The target was the ubiquitin-like domain of bovine ubiquitin domain-containing protein 1: FPLKVRLSTGKDVRLSASLPDTVGQLKRQLHTQEGIEPSWQRWFFSGKLLTDRTRLQETKIQKDFVIQVIINQPPP

The starting binder was an antibody Fv: VH: QVQLQESGPGLVKPSETLSLTCAVSGHSFSDDIGYGWIRQPPGRGLEWIGSIFVDESGTTNPSLKSRATISVDTSKNQFSLKLNSVTAADTAVYYCARTAEGQLYFEYWGQGTLVTVSS VL: DIQLTQSPSFLSASVGDRVTIICRASQGILRTLAWYQQKPGKAPKLLIYAASNLQSGVPSRFSGSGSGTEFTLTISSLQPEDFATYYCQQYNFFPFTFGQGTKVEIK

Predicted complex (target, then binder):
Amino acid sequence: FPLKVRLSTGKDVRLSASLPDTVGQLKRQLHTQEGIEPSWQRWFFSGKLLTDRTRLQETKIQKDFVIQVIINQPPP
Amino acid sequence: QVQLQESGPGLVKPSETLSLTCAVSGHSFSDDIGYGWIRQPPGRGLEWIGSIFVDESGTTNPSLKSRATISVDTSKNQFSLKLNSVTAADTAVYYCARTAEGQLYFEYWGQGTLVTVSS
Amino acid sequence: DIQLTQSPSFLSASVGDRVTIICRASQGILRTLAWYQQKPGKAPKLLIYAASNLQSGVPSRFSGSGSGTEFTLTISSLQPEDFATYYCQQYNFFPFTFGQGTKVEIK
Repeated sequence: FPLKVRLSTGKDVRLSASLPDTVGQLKRQLHTQEGIEPSWQRWFFSGKLLTDRTRLQETKIQKDFVIQVIINQPPP
Repeated sequence: QVQLQESGPGLVKPSETLSLTCAVSGHSFSDDIGYGWIRQPPGRGLEWIGSIFVDESGTTNPSLKSRATISVDTSKNQFSLKLNSVTAADTAVYYCARTAEGQLYFEYWGQGTLVTVSS
Repeated sequence: DIQLTQSPSFLSASVGDRVTIICRASQGILRTLAWYQQKPGKAPKLLIYAASNLQSGVPSRFSGSGSGTEFTLTISSLQPEDFATYYCQQYNFFPFTFGQGTKVEIK
């Protein structure tokens, strides 16, 4: 199903997700699509940090919900 | 017992940089905890300035138009705010705060420090 | 940005009264709302997180409810130490935003 991700830069990104997918797998998909290293990504749903081993099926995330992603701010 | 304490100059001239440091005690910096700055102009409401994590991931309020920079120094148990090109509109009480573990709401707050922007 | 509007902005009440404060969000924020109490000259203090969860050490007379766009903070029996300003905050979308505040004063 489509999963909407909102980056801390303000950009919305759509990923292709399945309930068995882990957050770590989805971070890699975001990396492929947007060039953001997985280690630079902090994923939050309803203000709660999601760990890399969390599966989407363990959350209450549904098709129209938005995950917030805070991106690492590398040094200038 | 977790305690946060703001420090920095109470008076800043217009166009200069406001610089504040928050010292954190009773708590080791952790990957799952966010560190933030919130301000409150005298007699007015609260405005979130930004938040940062120890890996330097974070974001600031777009309303500040990239004037705000938040940094963390885990070796000193401190995090800091720099706000460039200040005007009188930046006069406020500045609070540092820490989130609950794995959360984005603020569980612990410093006492606040008033910063006045005036000639 | 998510605008939070509190109702009322000001209320006058007596000790023992039941007080209800409403926070309305301009967009749905699920249950991702916190309530803070602030006394004059003091930092805000967390009361409620995730719309309805009572923070440790907060008296049980405080309760929260709501989801989506409408949220309520209730004080079941107002005590002298509860005269303060109350703020809601959403933390579902960046930037985080606060309501304008509700000042509760002695009648």

The site centered on a strand surface carrying the target's Arg42, Phe44, Gln68 and Ile70, beside a loop running from Phe45 to Leu49. Heavy-chain CDR-H1 and CDR-H2 gathered around Arg42, while CDR-H3 hydrogen-bonded to the loop's backbone. The light chain met the same loop and reached across to the target's Phe65, Gln68 and Ile70.

Residues are numbered sequentially along each chain, without an antibody numbering scheme. All structures and outcomes here were computed predictions of the interface, and none was checked by experiment.

## Heavy-chain Ser57 to Asn and Leu104 to Val

The first mutant changed heavy-chain Ser57 to Asn and Leu104 to Val, and it ranked far worse than the starting design. In CDR-H2, Ser57 had hydrogen-bonded to the target's Arg42 and rested against Asn72. In CDR-H3, Leu104 had covered the target's Phe44 and Gly47, pairing backbones with the latter.

The mutant could not be placed reliably on the target, so its contacts were unknown. Valine may have been too short, or asparagine too bulky, but neither mutation was tested alone. Both were discarded.

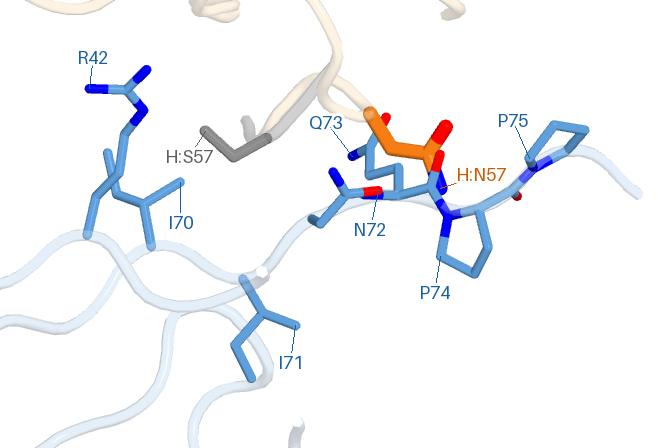
Heavy-chain Ser57 to Asn, overlaid on the earlier pose, with the old side chain in gray, the new one in orange and target residues including Arg42 and Asn72 in blue. Dashes in these pictures mark polar contacts in a single prediction; the discussion ignores those that don't recur across predictions.

## Light-chain Leu30 to Tyr

Changing light-chain Leu30 to Tyr left the ranking about the same. Both side chains lay against the target's Phe45 and Phe65 from CDR-L1, so the ring seemed to add little to the hydrophobic contact leucine already made. The starting design remained the parent sequence, the best so far and the base for the next mutant.

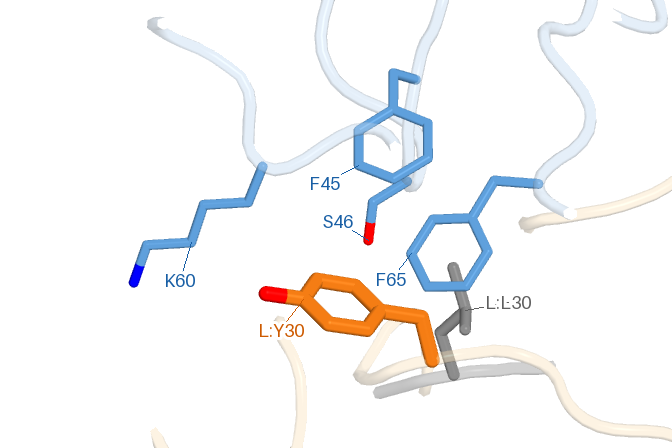
Light-chain Leu30 to Tyr, with the target's Phe45, Ser46, Lys60 and Phe65.

## Light-chain Tyr91 to His

With light-chain Tyr91 changed to His, the antibody was expected to be a far weaker binder. This CDR-L3 tyrosine had sat against the target's Gly47, and the mutant gave no trustworthy model of the complex. Glycine leaves its backbone open to a broad ring, and the smaller, more polar histidine may have covered it poorly. Tyr91 stayed.

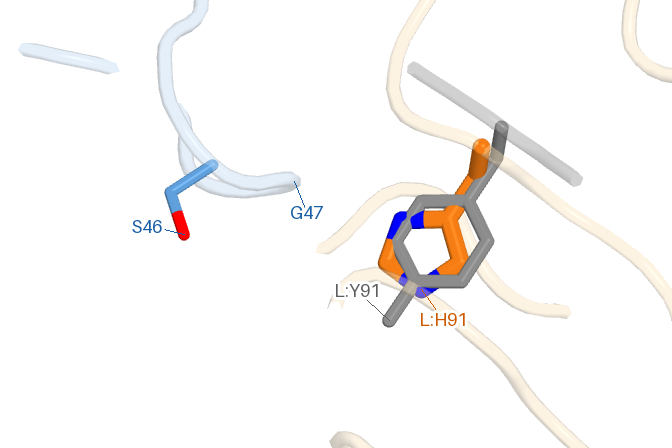
Light-chain Tyr91 to His, with the target's Ser46 and Gly47.

## Light-chain Phe94 to Ile

Mutating light-chain Phe94 to Ile produced a design that ranked better. From CDR-L3, phenylalanine had contacted the target's Ile70. Isoleucine kept that contact and also settled against Gln68, to which its backbone now hydrogen-bonded. A more compact hydrophobic side chain may have let the loop sit closer to the strand. This mutant became the parent sequence.

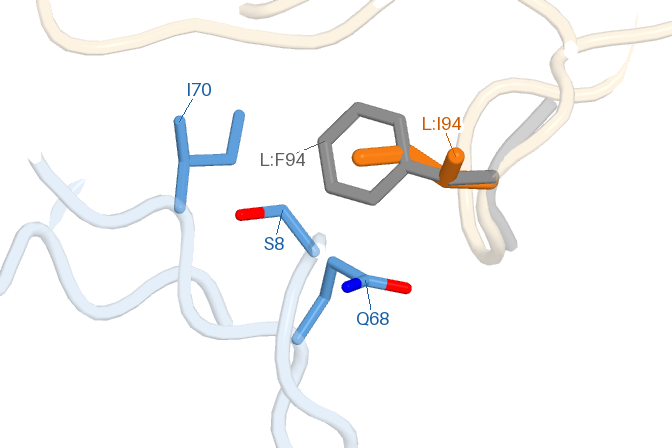
Light-chain Phe94 to Ile, with the target's Ser8, Gln68 and Ile70.

## Light-chain Leu30 to Tyr and Thr32 to Ala

Combining light-chain Leu30 to Tyr with Thr32 to Ala gave a mutant expected to be a stronger binder. Tyr30 kept leucine's contacts with the target's Phe45 and Phe65, added Ser46, and hydrogen-bonded to the backbone of Val66. Ala32 touched the target's Ser46 as threonine had.

Light-chain Arg31 and Asn92 also gained hydrogen bonds to that serine, while heavy-chain Thr59 lost its bond to the target's Ser8. The smaller alanine may have helped CDR-L1 close around Ser46, but it was never tried alone, and tyrosine alone had been tried in a different parent sequence. Both mutations were carried forward.

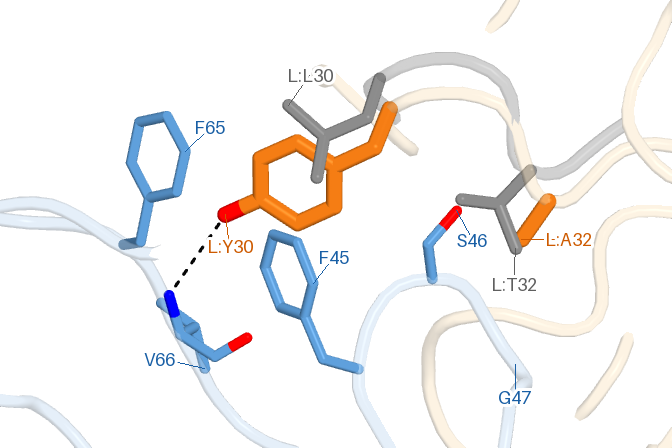
Light-chain Leu30 to Tyr and Thr32 to Ala, with the target's Phe45, Ser46, Phe65 and Val66.

## Heavy-chain Asp55 to Tyr

The heavy-chain Asp55 to Tyr mutant ranked worse and was dropped. In CDR-H2, aspartate had formed a salt bridge with the target's Arg42 and a backbone hydrogen bond to Asn72. Tyrosine only grazed the target's Pro74 and Pro75.

Heavy-chain Glu56 took over contacts with Arg42 and Asn72, but heavy-chain Asp32 and Ser57 both lost their bonds to the arginine, and Asp32 left the target's Leu49. A bulky ring may have been hard to accommodate in this polar cluster.

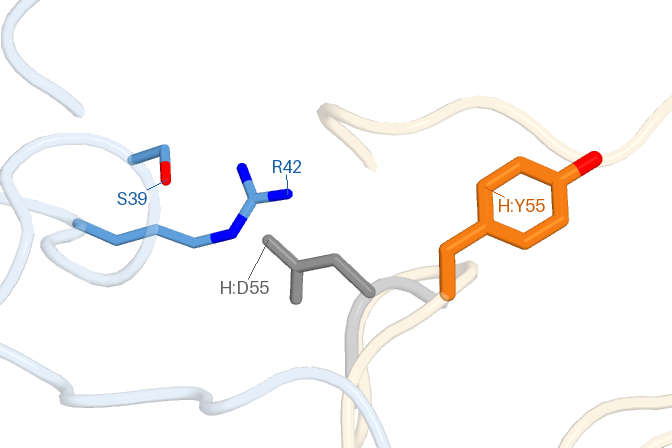
Heavy-chain Asp55 to Tyr, with the target's Ser39 and Arg42.

## Light-chain Tyr30 to Ile

Light-chain Tyr30 to Ile made little difference to the ranking. Isoleucine still covered the target's Phe45, Ser46 and Phe65, but had no hydroxyl to offer the backbone of Val66. Meanwhile, heavy-chain Thr59 regained its hydrogen bond to the target's Ser8. The Val66 bond therefore looked dispensable, though the parent sequence kept tyrosine.

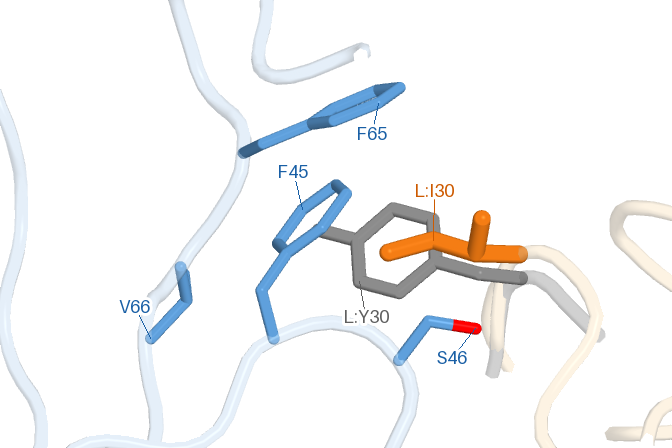
Light-chain Tyr30 to Ile, with the target's Phe45, Ser46, Phe65 and Val66.

## Light-chain Ile94 to Leu

Switching light-chain Ile94 to Leu left the design roughly level with the parent sequence. Leucine preserved the contacts with the target's Ser8 and Gln68, including the backbone hydrogen bond, but no longer reached Ile70. Heavy-chain Thr59 also slipped off Ser8. Either aliphatic shape seemed acceptable, perhaps because both maintained the bond to Gln68. Isoleucine was retained.

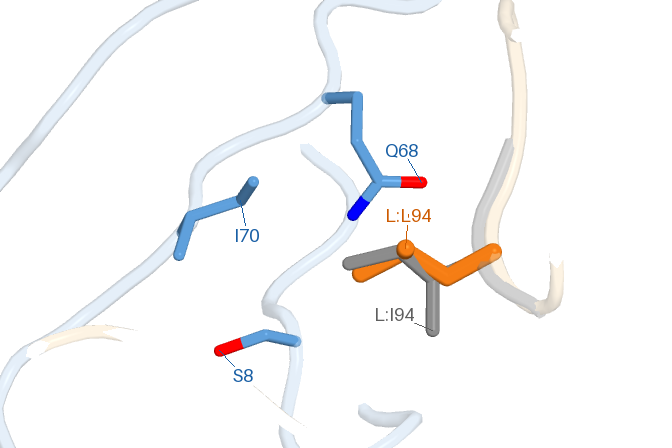
Light-chain Ile94 to Leu, with the target's Ser8, Gln68 and Ile70.

## Light-chain Tyr30 to Ala

The light-chain Tyr30 to Ala mutant was expected to be a weaker binder. Alanine merely brushed the target's Ser46, giving up Phe45, Phe65 and the bond to Val66. The return of heavy-chain Thr59's hydrogen bond to the target's Ser8 did not compensate.

Isoleucine had lost the same Val66 bond without penalty, so the likely cost here was uncovering the two phenylalanines. Tyr30 stayed.

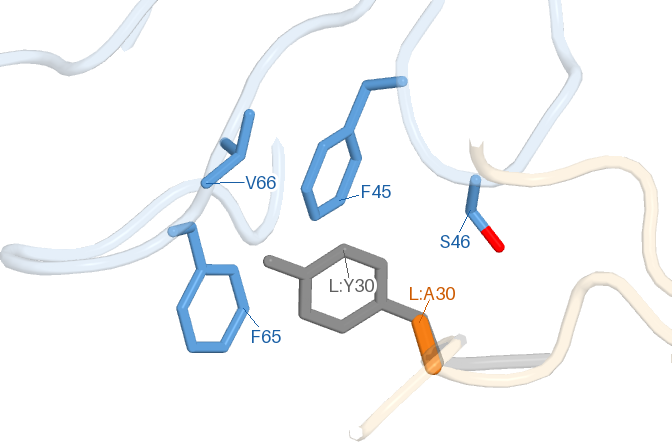
Light-chain Tyr30 to Ala, with the target's Phe45, Ser46, Phe65 and Val66.

## Heavy-chain Phe53 to Gln and Thr59 to Ser

Together, heavy-chain Phe53 to Gln and Thr59 to Ser, both in CDR-H2, ranked worse. Phe53 had spanned the target's Arg42, Phe44 and Ile70, whereas glutamine engaged only Arg42, adding a hydrogen bond. Ser59 scarcely reached the target's Ser8, where threonine had rested, and heavy-chain Asp32 lost touch with the target's Leu49.

A neutral hydrogen bond was perhaps a poor trade for the lost packing, though the cost could not be assigned to either mutation. Neither was kept.

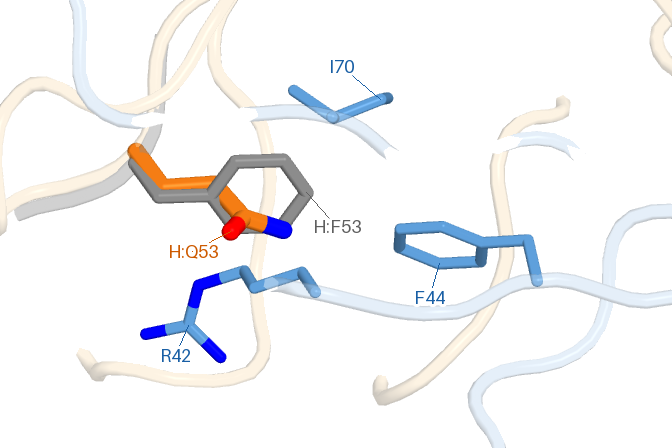
Heavy-chain Phe53 to Gln, with the target's Arg42, Phe44 and Ile70.

## Light-chain Asn92 to Thr

Light-chain Asn92 to Thr ranked better and entered the parent sequence. The CDR-L3 asparagine had hydrogen-bonded to the backbone of the target's Ser46, while threonine made only glancing contact with Ser46 and Gln68. Neighboring light-chain Phe93 also lost contact with the target's Arg6. These changes did not explain the improvement.

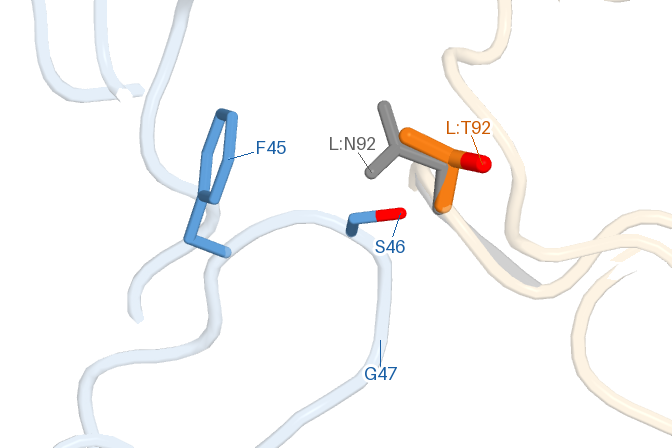
Light-chain Asn92 to Thr, with the target's Phe45, Ser46 and Gly47.

## Heavy-chain Asp55 to Asn and Gly102 to Glu

Pairing heavy-chain Asp55 to Asn with Gly102 to Glu left predicted binding about the same, and neither was adopted. Asn55 gave up aspartate's bonds to the target's Arg42 and Asn72 and just skimmed Pro74 and Pro75. In CDR-H3, Glu102 kept glycine's backbone bond to the target's Leu49 and added packing against it.

As with Tyr55, heavy-chain Glu56 stepped in at Arg42 while heavy-chain Asp32 and Ser57 let go. That rearrangement was thus not always costly overall: either asparagine fitted better than tyrosine, or Glu102 offset a loss.

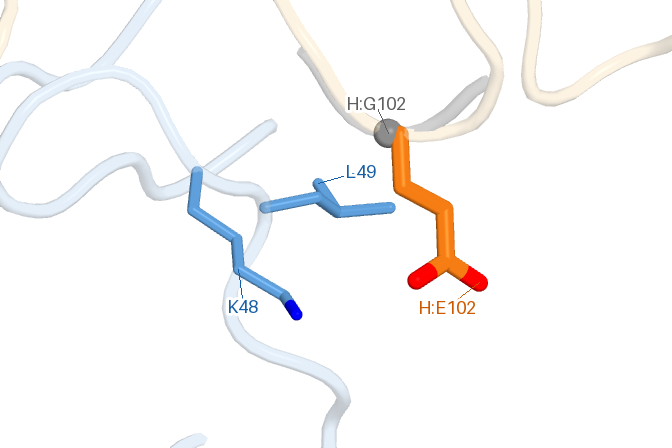
Heavy-chain Gly102 to Glu, with the target's Lys48 and Leu49.

## Heavy-chain Phe53 to Glu and Gln103 to Trp

A mutant carrying heavy-chain Phe53 to Glu and Gln103 to Trp ranked about even with the parent sequence. Glu53 exchanged the ring's packing against the target's Arg42 and Phe44 for a salt bridge to Arg42 and a hydrogen bond to Asn72. In CDR-H3, Trp103 leaned on the target's Lys48, which glutamine had hardly reached.

Heavy-chain Leu104 gained contact with the target's Ile70, but heavy-chain Asp55 and Ser57 lost their bonds to the target. Gains and losses appeared to cancel, and the parent sequence stood.

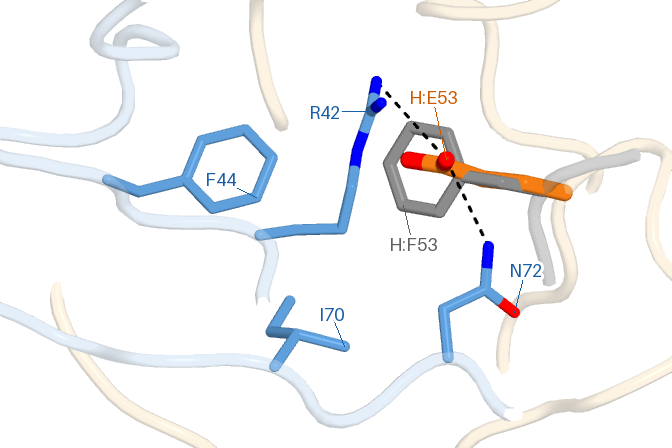
Heavy-chain Phe53 to Glu, with the target's Arg42, Phe44, Ile70 and Asn72.

## Heavy-chain Gln103 to Thr

The ranking held steady when heavy-chain Gln103 was changed to Thr. Glutamine had sat at the fringe of the target's Gly47 and Lys48, and threonine made a hydrogen bond to the Gly47 backbone. Such a bond may gain little if it simply replaces one to water. The mutation was not kept.

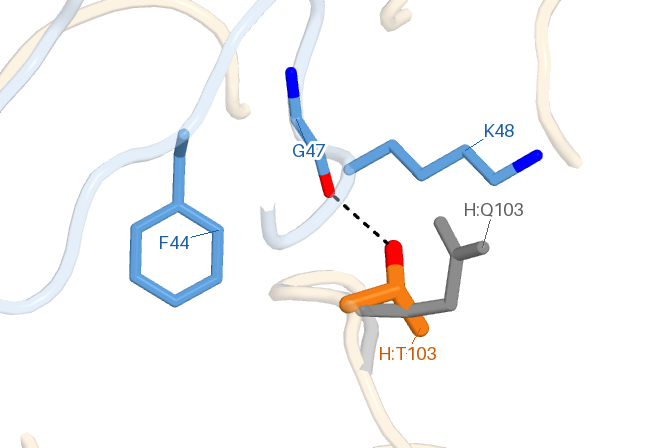
Heavy-chain Gln103 to Thr, with the target's Phe44, Gly47 and Lys48.

## Heavy-chain Phe53 to Leu and light-chain Phe93 to Leu

With heavy-chain Phe53 to Leu and light-chain Phe93 to Leu, the design was expected to be a weaker binder. Leu53 stayed against the target's Arg42 but traded Phe44 for Asn72, and heavy-chain Asp31, Asp32 and Ser57 all lost bonds to Arg42. In CDR-L3, Leu93 kept the target's Val66 and added Arg6 and Gln68.

Heavy-chain Gln103 and light-chain Tyr30 also picked up the target's Lys48 and Lys60, respectively. The losses around Arg42 and Phe44 may have outweighed these additions, although neither mutation was isolated. Both were dropped.

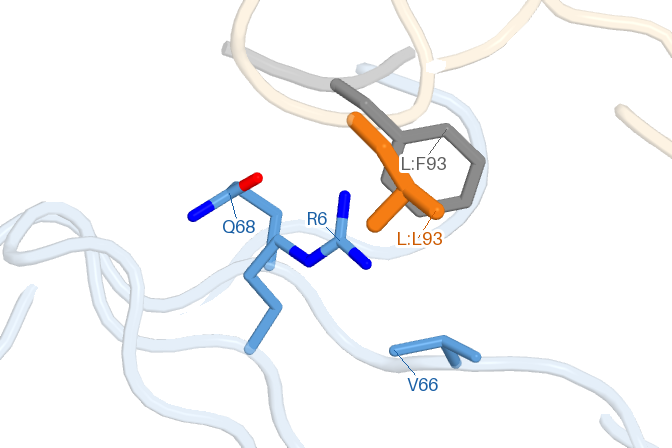
Light-chain Phe93 to Leu, with the target's Arg6, Val66 and Gln68.

## The best design and what the predictions favored

The best design was the parent sequence established by light-chain Asn92 to Thr: VH: QVQLQESGPGLVKPSETLSLTCAVSGHSFSDDIGYGWIRQPPGRGLEWIGSIFVDESGTTNPSLKSRATISVDTSKNQFSLKLNSVTAADTAVYYCARTAEGQLYFEYWGQGTLVTVSS VL: DIQLTQSPSFLSASVGDRVTIICRASQGIYRALAWYQQKPGKAPKLLIYAASNLQSGVPSRFSGSGSGTEFTLTISSLQPEDFATYYCQQYTFIPFTFGQGTKVEIK

It ranked far better than the start and had a confidently predicted interface. Its mutations were all in the light chain: Leu30 to Tyr, Thr32 to Ala, Asn92 to Thr and Phe94 to Ile.

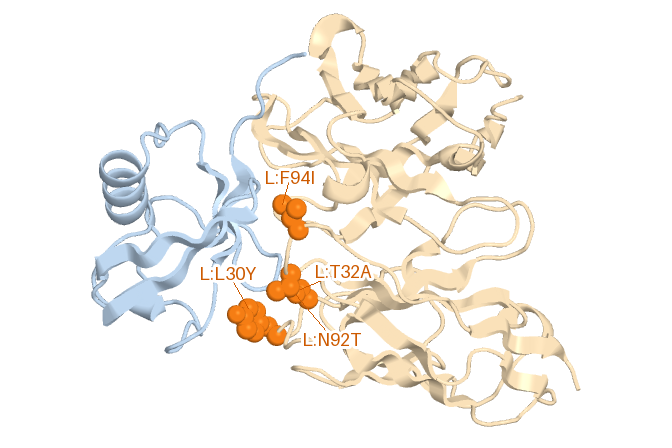
The final complex, with the target in pale blue, the binder in pale orange and side chains that differ from the start as orange spheres.

Around the target's Arg42, the predictions favored an acidic and polar cluster, supplied by heavy-chain Asp32, Asp55, Ser57 and the backbone of Asp31, with Phe53 bridging to the target's Phe44. Tyrosine at heavy-chain 55 was disfavored. At heavy-chain 53, double mutants containing glutamine or leucine ranked worse, while one containing glutamate held level.

Along the target's Gly47 to Leu49 stretch, they favored backbone pairing by heavy-chain residues 102 and 104, with heavy-chain Leu104 and light-chain Tyr91 covering Gly47. Heavy-chain 103 appeared permissive. The changes most worth avoiding were histidine at light-chain 91 and the combination of heavy-chain Asn57 and Val104.

Elsewhere in the light chain, the predictions favored a sizeable hydrophobic or aromatic side chain at 30 over the target's Phe45 and Phe65, where alanine fell short. They also favored alanine at 32 when introduced with Tyr30, threonine at 92 for reasons the contacts left open, and isoleucine or leucine at 94, with its backbone bonded to the target's Gln68.